The target is a RidA family protein from Streptomyces, with the sequence: MSSSPDVRRISSGGPYEDVIGYSRAVALSNGLVLVSGCTAADAGGPYDQTVKAFEVAFKALAEAGLGPEDVVRTRMYLTHARDVDEVGRAHKQLFDTVRPAATMLIVSGFVDPSMVVEVEVEAYKAVAE

The starting binder is a nanobody, numbered sequentially along its chain: EVQLLESGGGEVQPGGSLRLSCAASGFTLSRHAMSWYRQAPGKQREWVSTIFSNGLILYAESVKGRFTISRDNAKNTLYLQMSSLRAEDTAVYYCARQKGGGLDGDEDTIAVWGQGTLVTVKP

The predicted pose of the binder on its target:
């Protein structure tokens, strides 16, 4: 096992991180932050799930000192092609002034059939010198 | 109204087995991520196992290989089969429904708790 002193790991406090071996987010000393997939299955339909899932990701960014304006990459994983317009509308509402590199994919499903979208973000804020 | 009702707790000798049940009412159990937690005297409540609505199962390292979570959808009931029991398994066991169904849950994502059932493993 190898770890870098330039890497900060952010935990959500949940039970599955230790089982699967992941962090809520990883912040690198160069200013890059990677956020693990976020969902919000209890938020209702595809638009609301998308907005709420990104809000979970933004909470993790805030722990690293970053915000939505620092997002440079988004990925959206959907279970149904018919939800593309609603997920896209939510993404535009959140990011129209930021314009991250974005990916939208249709996947075969998630562990809970009420989940229709999962999101992940990468963010970057240059370290001041 | 949503309720979870645990049963099957009791006293058992070390190395013994016990099966806990959790009857769900007011919702369809198989449509949610369902968990067992336990709390030993003087300790924080700890996660034991989760079965997700698609059938994925996860266990805490301390119980892997000894405990089996399962569900009976026709009876709307969650189970925990415990074997090779040890003194450190003594705790009140709680059935819980996750608020969301994903792998990214945290402590504040439990929607419903049961009342608990006591398991005592004799020294």
């Amino acid at each position: 096992m190898s770890s870098s002193p330039d890497v900060r790991r952010i935990s959500s406090g949940g039970p599955y991180e230790d089982v699967i071996g992941y962090s809520r987010a990883v912040a690198l000393s160069n200013g890059l932050v990677l956020v693990s997939g976020c969902t919000a299955a209890d938020a209702g339909g595809p638009y609301d799930q998308t907005v709420k899932a990104f809000e979970v990701a933004f909470k993790a960014l805030a722990e690293a000192g970053l915000g939505p304006e620092d997002v440079v990459r988004t990925r959206m994983y959907l279970t149904h092609a018919r939800d593309v317009d609603e997920v896209g509308r939510a993404h535009k509402q959140l990011f129209d002034t930021v314009r991250p590199a974005a990916t939208m994919l249709i996947v075969s499903g998630f562990v809970d059939p009420s989940m229709v979208v999962e999101v992940e973000v990468e963010a970057y804020k240059a370290v001041a010198e | 109204e949503v309720q979870l009702l645990e049963s099957g707790g009791g006293e058992v000798q070390p190395g013994g087995s016990l099966r806990l049940s959790c009857a769900a009412s007011g919702f369809t159990l198989s449509r949610h991520a369902m968990s067992w937690y336990r709390q030993a005297p003087g300790k924080q409540r700890e996660w034991v196992s989760t079965i997700f609505s698609n059938g994925l199962i996860l266990y805490a390292e301390s119980v892997k290989g000894r405990f089996t979570i399962s569900r009976d959808n026709a009876k709307n009931t969650l189970y925990l089969q415990m074997s090779s029991l040890r003194a450190e398994d003594t705790a009140v066991y709680y059935c819980a429904r996750q608020k969301g169904g994903g792998l990214d849950g945290d402590e504040d994502t439990i929607a419903v708790w049961g009342q608990g059932t006591l398991v005592t493993v004799k020294p």

All structures here are modeled, so every effect on binding is a prediction rather than a measurement.

The first mutant carries the binder changes N54D and L103K. N54 in CDR2 touches target V111 and shares a backbone hydrogen bond with it, while L103 in CDR3 lies against target I20 and V111 and bonds through its backbone to target Y22. The mutant ranks far lower than the starting design, which remains the parent sequence. No reliable binding pose emerges, possibly because both changes put charge beside nonpolar side chains.

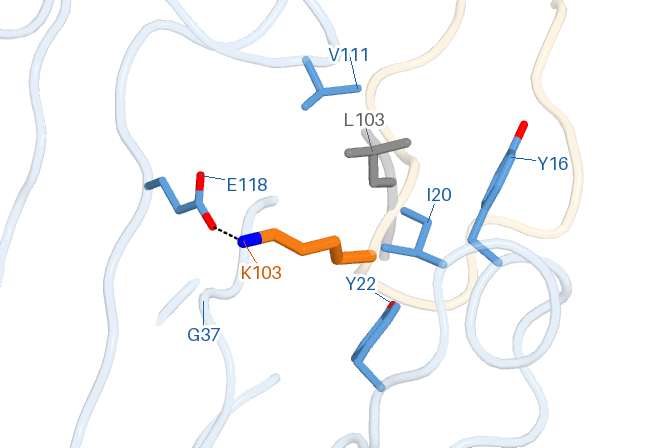
Binder change L103K near target I20, Y22 and V111, with the old side chain gray, the new one orange and target residues blue. Throughout, dashed lines are the polar contacts of just the one model drawn; the text goes by what most predictions agree on, which may be fewer bonds.

The next mutant combines R31S with Q98E. Binder R31 only grazes target D112, whereas Q98 rests on target Y16 and hydrogen-bonds to it. Predicted affinity is far lower. The binder's placement is uncertain, but a carboxylate may be poorly accommodated against the tyrosine ring.

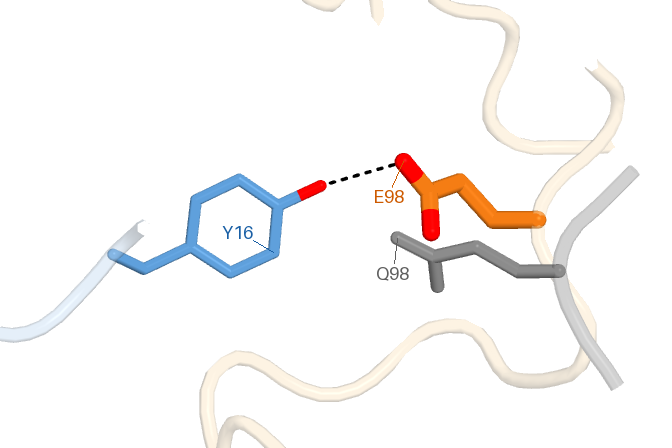
Binder change Q98E beside target Y16.

L58Q and Y59M alter neighbors in CDR2, where L58 contacts target Y16 and V19, and Y59 lightly brushes that valine. This mutant is far inferior by the score and has no dependable pose. Polar glutamine probably suits this hydrophobic patch less than leucine does, although Y59M may contribute.

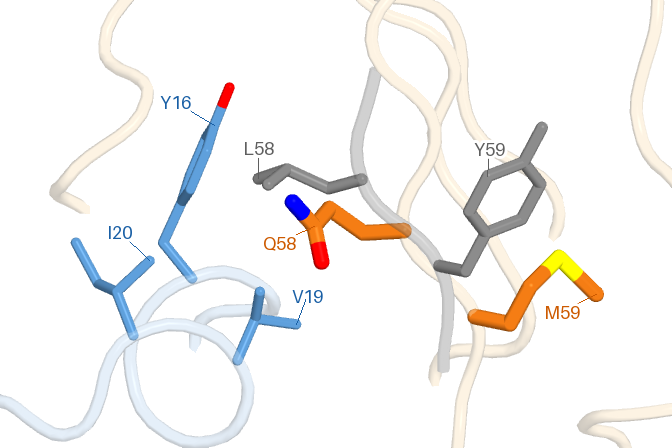
Binder changes L58Q and Y59M with target Y16, V19 and I20.

L58F and T109N replace the same leucine, on target Y16 and V19, and a CDR3 threonine with no persistent target contact. The mutant ranks higher and becomes the parent sequence. F58 keeps both partners, and N109 just reaches target P15 and Y16. Binder D104 and E107 also gain packing against target T39 and G13, respectively. A broader nonpolar side chain at position 58 may cover the patch better, but neither change is tested alone.

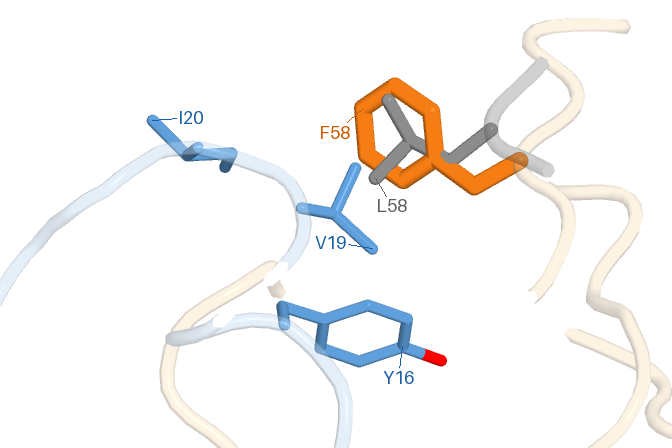
Binder change L58F with target Y16, V19 and I20.

D104P and D106G remove two CDR3 aspartates. D104 lies against target C38 and T39, hydrogen-bonds to the latter, and bonds through its backbone to target R24; D106 touches target S12. The pair is predicted to be very harmful, and no credible complex forms. Proline restricts the backbone and lacks an amide hydrogen, while glycine adds flexibility, so either could disturb the loop.

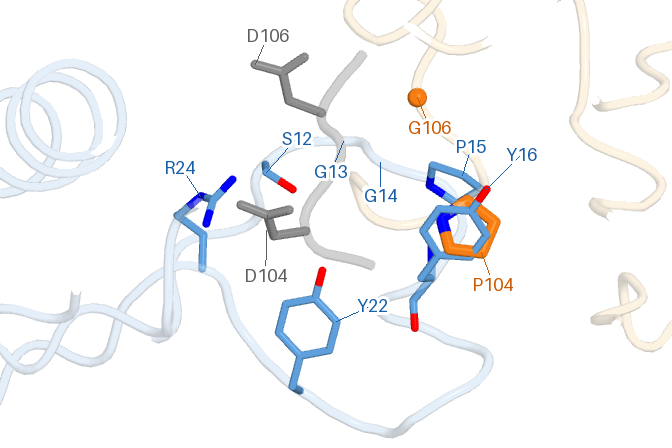
Binder changes D104P and D106G laid onto the parent's pose, near target S12, Y22 and R24.

R31S is next paired with K99E. Binder R31 and K99 make only marginal contact with target D112 and D42, respectively. Predicted affinity is lower than for the parent sequence. S31 remains marginal, but E99 now sits against target D42, making repulsion between the carboxylates the likely cost.

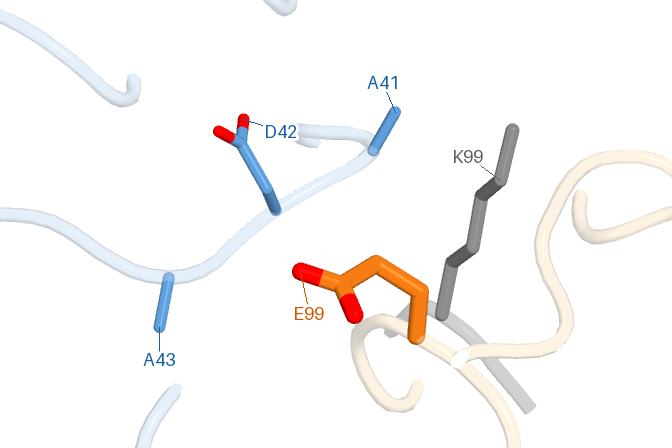
Binder change K99E near target A41, D42 and A43.

D104Y and D106L replace the aspartate that meets target R24, C38 and T39 and the one that meets target S12. The result is inferior by the score. Y104 keeps the backbone bond to target R24 and leans on target Y22 and G37. L106 contacts target V56, and binder E107 loses its packing on target G13. The loop may be drawn away from target S12 and G13.

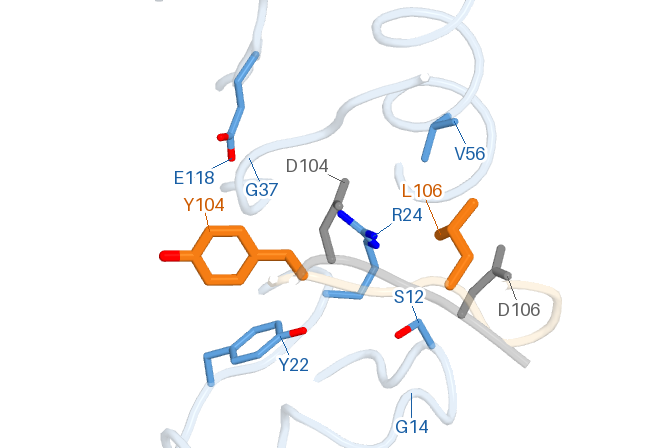
Binder changes D104Y and D106L among target S12, Y22, R24, G37 and V56.

Another mutant carries T50I and F58Y. Binder T50 touches and hydrogen-bonds to target Y16, and F58 covers target Y16 and V19. It ranks far lower, with no trustworthy pose. Isoleucine removes a bonding hydroxyl and tyrosine adds one near nonpolar surface; either might spoil the fit around target Y16.

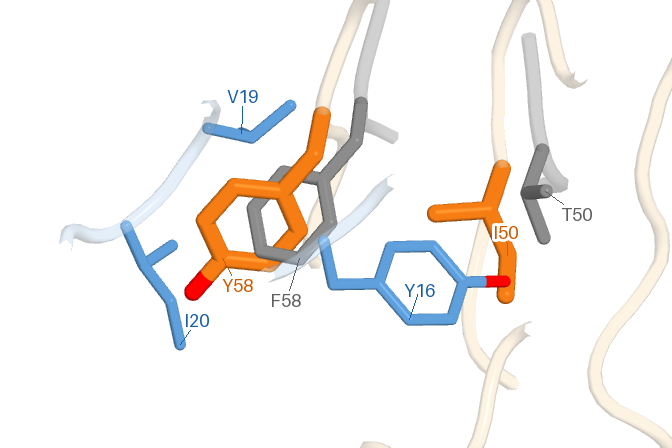
Binder changes T50I and F58Y around target Y16, V19 and I20.

G105L and E107T affect CDR3 residues whose backbones both hydrogen-bond to target S12, with E107 also resting on target G13. Predicted affinity is much lower. The binder cannot be placed with confidence, perhaps because this close backbone approach leaves no room for leucine.

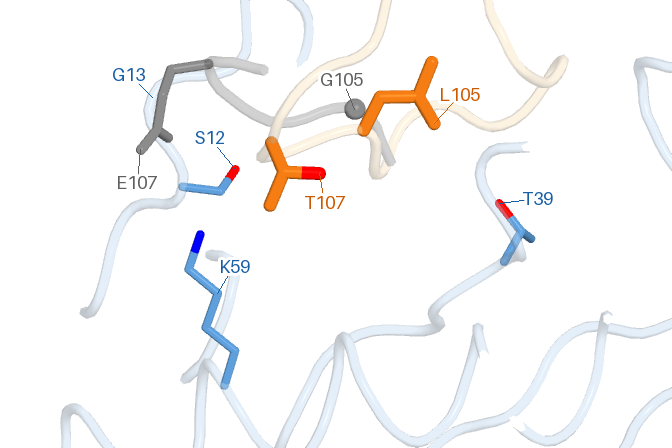
Binder changes G105L and E107T near target S12, G13, T39 and K59.

L56F and G101N alter lightly engaged positions: binder L56 skims target V111, and G101 skims target V111, D112 and M115. The combination is predicted to be harmful. F56 has no lasting contact, while N101 meets target D112 and forms hydrogen bonds with it. Binder L103 gains contact with target Y16, but F52 and N54 lose their hold on target V111, a loss that seems to outweigh the gains.

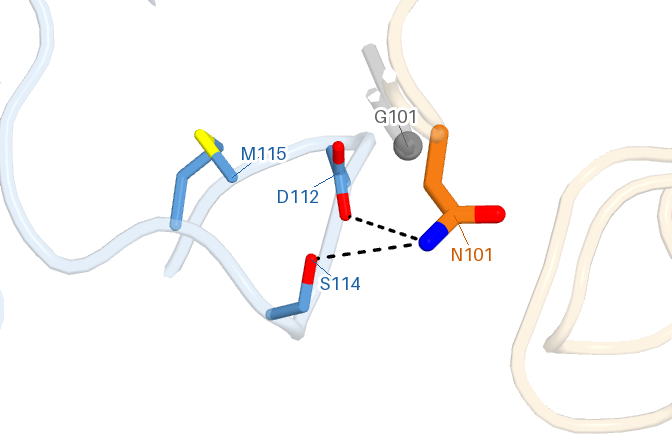
Binder change G101N beside target D112, S114 and M115.

N54S and D104S shorten two side chains. Binder N54 touches target V111 and bonds to its backbone, and D104 engages target R24, C38 and T39. This mutant ranks lower. S54 retains the hydrogen bond but not the packing. S104 bonds to target Y22, R24 and G37, and binder D106 gains a salt bridge to target R24. The added polar links may not repay the packing lost with smaller residues.

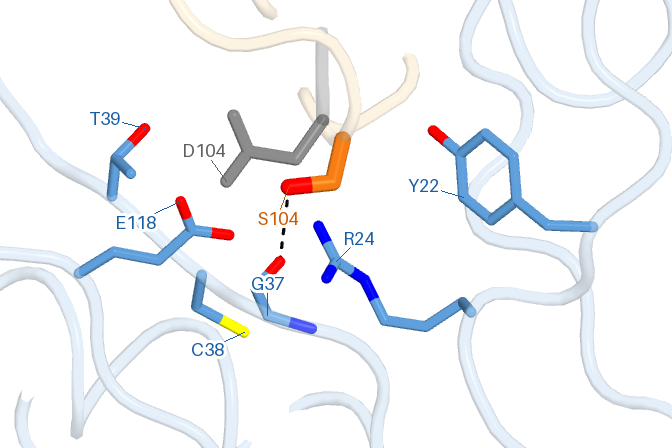
Binder change D104S among target Y22, R24, G37, C38 and T39.

R31M and S53G replace a CDR1 arginine that grazes target D112 and a CDR2 serine loosely touching target V111, D112 and P113. The mutant is superior by the score and is carried forward as the parent sequence. M31 lies against target P113 and S114, with backbone hydrogen bonds to the latter, and the G53 backbone bonds to target V111 and D112. Binder A33 also bonds to target D112, N54 now uses its own backbone to bond with target V111, and R97 forms a salt bridge with target D42, although L103 loses contact with target V111. Removing the serine side chain plausibly lets both loops approach more closely.

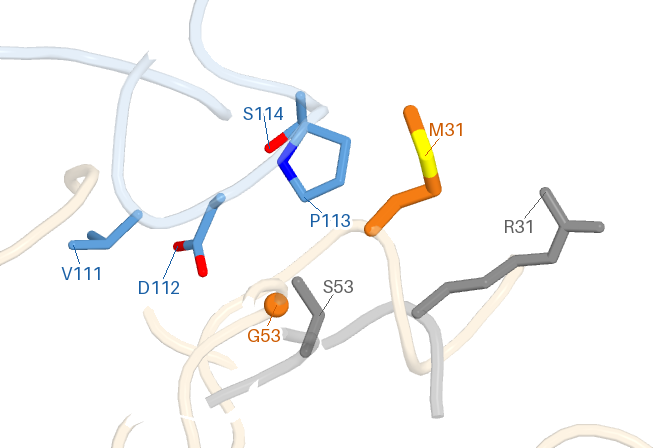
Binder changes R31M and S53G along target V111, D112, P113 and S114.

G53S and G101S add side chains where the binder backbone bonds to target V111 and D112 (G53) and target T39 (G101). Predicted affinity is far lower. Those bonds give way to packing, S53 on target P113 and S101 on target D112 and M115. Binder M31 also loses its contact with target P113 and its bonds to target S114, suggesting that even small side chains obstruct the approach.

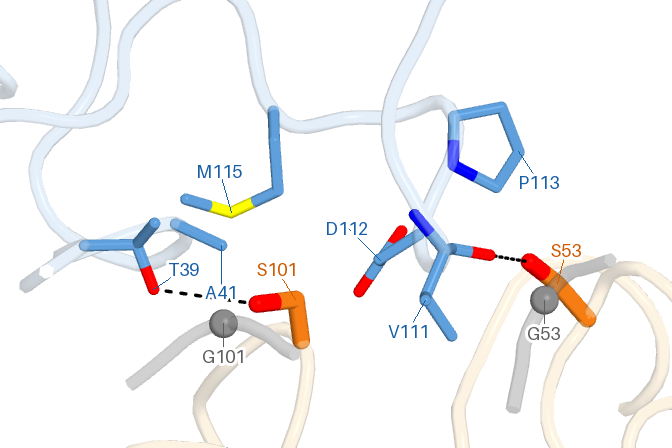
Binder changes G53S and G101S near target T39, V111, D112, P113 and M115.

In the mutant with F52M and G101P, the replaced phenylalanine spans target Y16 and V111, and the glycine bonds to target T39. These changes are predicted to be strongly harmful. Without a reliable pose the cause is uncertain, but losing the bridging ring or stiffening CDR3 could each account for it.

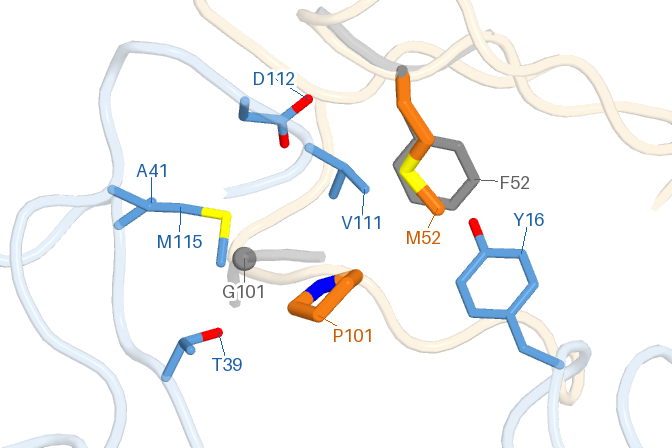
Binder changes F52M and G101P laid onto the parent's pose, near target Y16, T39 and V111.

G53H and D104N replace the glycine bonded to target V111 and D112 and the aspartate at target R24, C38 and T39. By the score, the mutant is greatly inferior. H53 rests on target P113 without the glycine's bonds, and binder M31 disengages from target S114. N104 keeps the backbone bond to target R24 and touches target G37. The resemblance to the G53S mutant points to crowding at position 53.

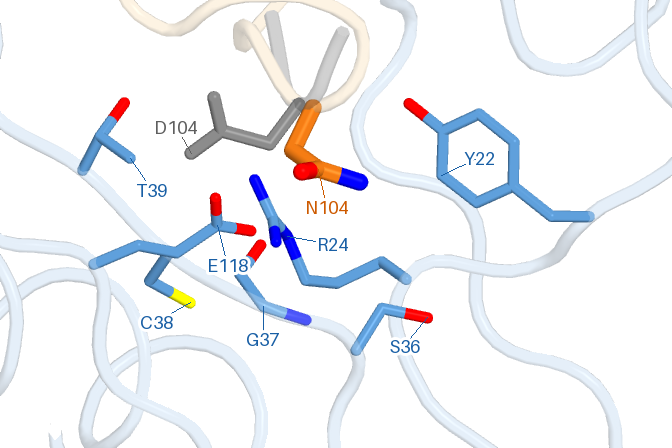
Binder change D104N among target R24, G37, C38 and T39.

H32Y is combined with D104F. Binder H32 has only glancing contact with target D42, D112 and S114, while D104 engages target R24, C38 and T39. Predicted affinity is higher, and this mutant becomes the parent sequence. Y32 settles on target S114, F104 lies against target Y22 and G37 while keeping the backbone bond to target R24, and binder L103 regains target V111. Both rings may add useful packing. The similar contacts of Y104 earlier suggest that its mutant suffered from D106L or the extra hydroxyl, though H32Y could also explain the difference.

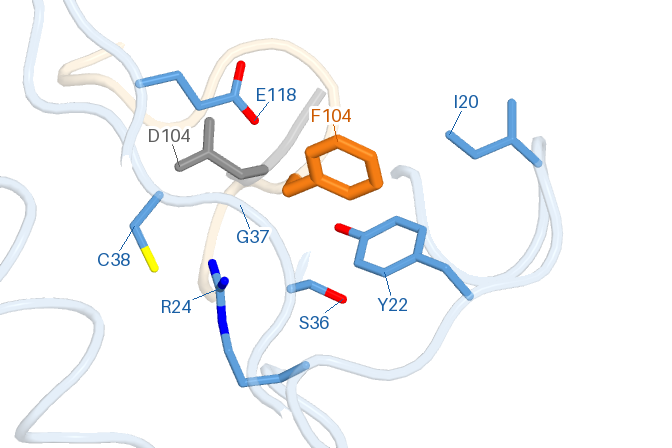
Binder change D104F among target Y22, R24, G37 and C38.

G101P and G105Y replace CDR3 glycines whose backbones bond to target T39 and S12, respectively. The mutant ranks far lower than the parent sequence. P101 keeps some bonding to target T39 and touches target D112 and M115, but Y105 makes only faint contacts and loses the bond to target S12. The salt bridge from binder D108 to target K59 also disappears. The loop probably relies on glycine to follow this surface.

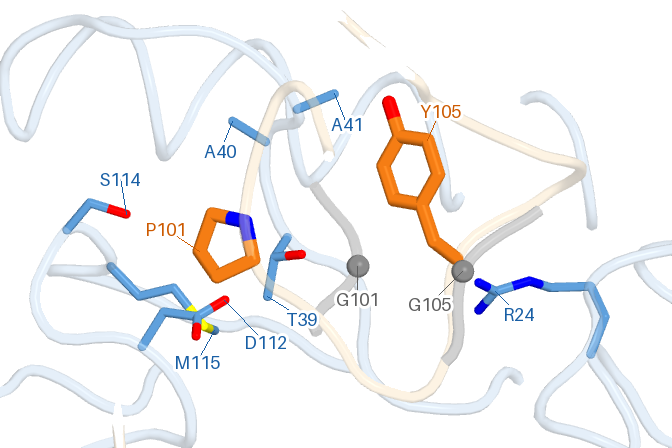
Binder changes G101P and G105Y near target R24, T39, D112 and M115.

S35F and E107H change a serine that just reaches target Y16 and a glutamate that lies on target S12 and G13, bonding backbone to backbone with the former. Together they are predicted to be harmful. F35 remains marginal, H107 retains only target G13, and binder Q98 loses its packing and hydrogen bond with target Y16. The bulky F35 may displace Q98, adding to the loss at target S12.

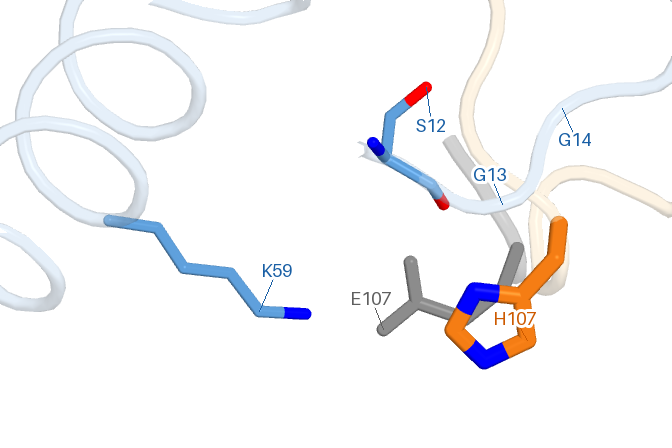
Binder change E107H near target S12, G13, G14 and K59.

The best design overall carries R31M, H32Y, S53G, L58F, D104F and T109N. It ranks far higher than the start, and its interface is modeled with confidence. Its sequence is: EVQLLESGGGEVQPGGSLRLSCAASGFTLSMYAMSWYRQAPGKQREWVSTIFGNGLIFYAESVKGRFTISRDNAKNTLYLQMSSLRAEDTAVYYCARQKGGGLFGDEDNIAVWGQGTLVTVKP

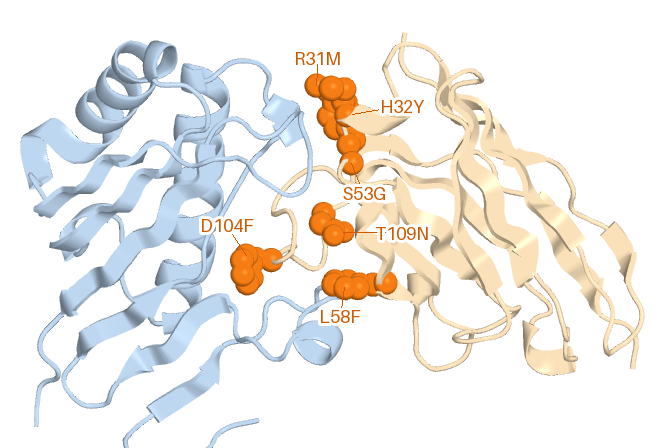
The whole final complex, with the target pale blue, the binder pale orange and side chains that differ from the start as orange spheres.

The predictions favor a binder that covers target Y16, V19, I20 and V111 with aromatic or aliphatic side chains, here W47, F52, F58 and L103, while polar T50 and Q98 hydrogen-bond to target Y16. Along target V111 to S114, they favor a close backbone approach, with glycine at binder position 53 and packing from M31, Y32 and N54. In CDR3, glycines 101, 102 and 105 supply backbone bonds to target T39 and S12, and phenylalanine at 104 fits against target Y22 and G37 while its backbone bonds to target R24. Binder E107 holds the loop against target S12 and G13. Complementary charges complete the interface: binder R97 with target D42, binder D106 with target R24, and binder D108 with target K59.

Because the changes come in pairs, rules for single positions are inferences. With that limit, the predictions disfavor new charge or polarity on the hydrophobic patch, an acid facing target D42, proline in the contacting part of CDR3, side chains at binder positions 53, 101 and 105, and new contacts made at the expense of those with target Y16 or V111.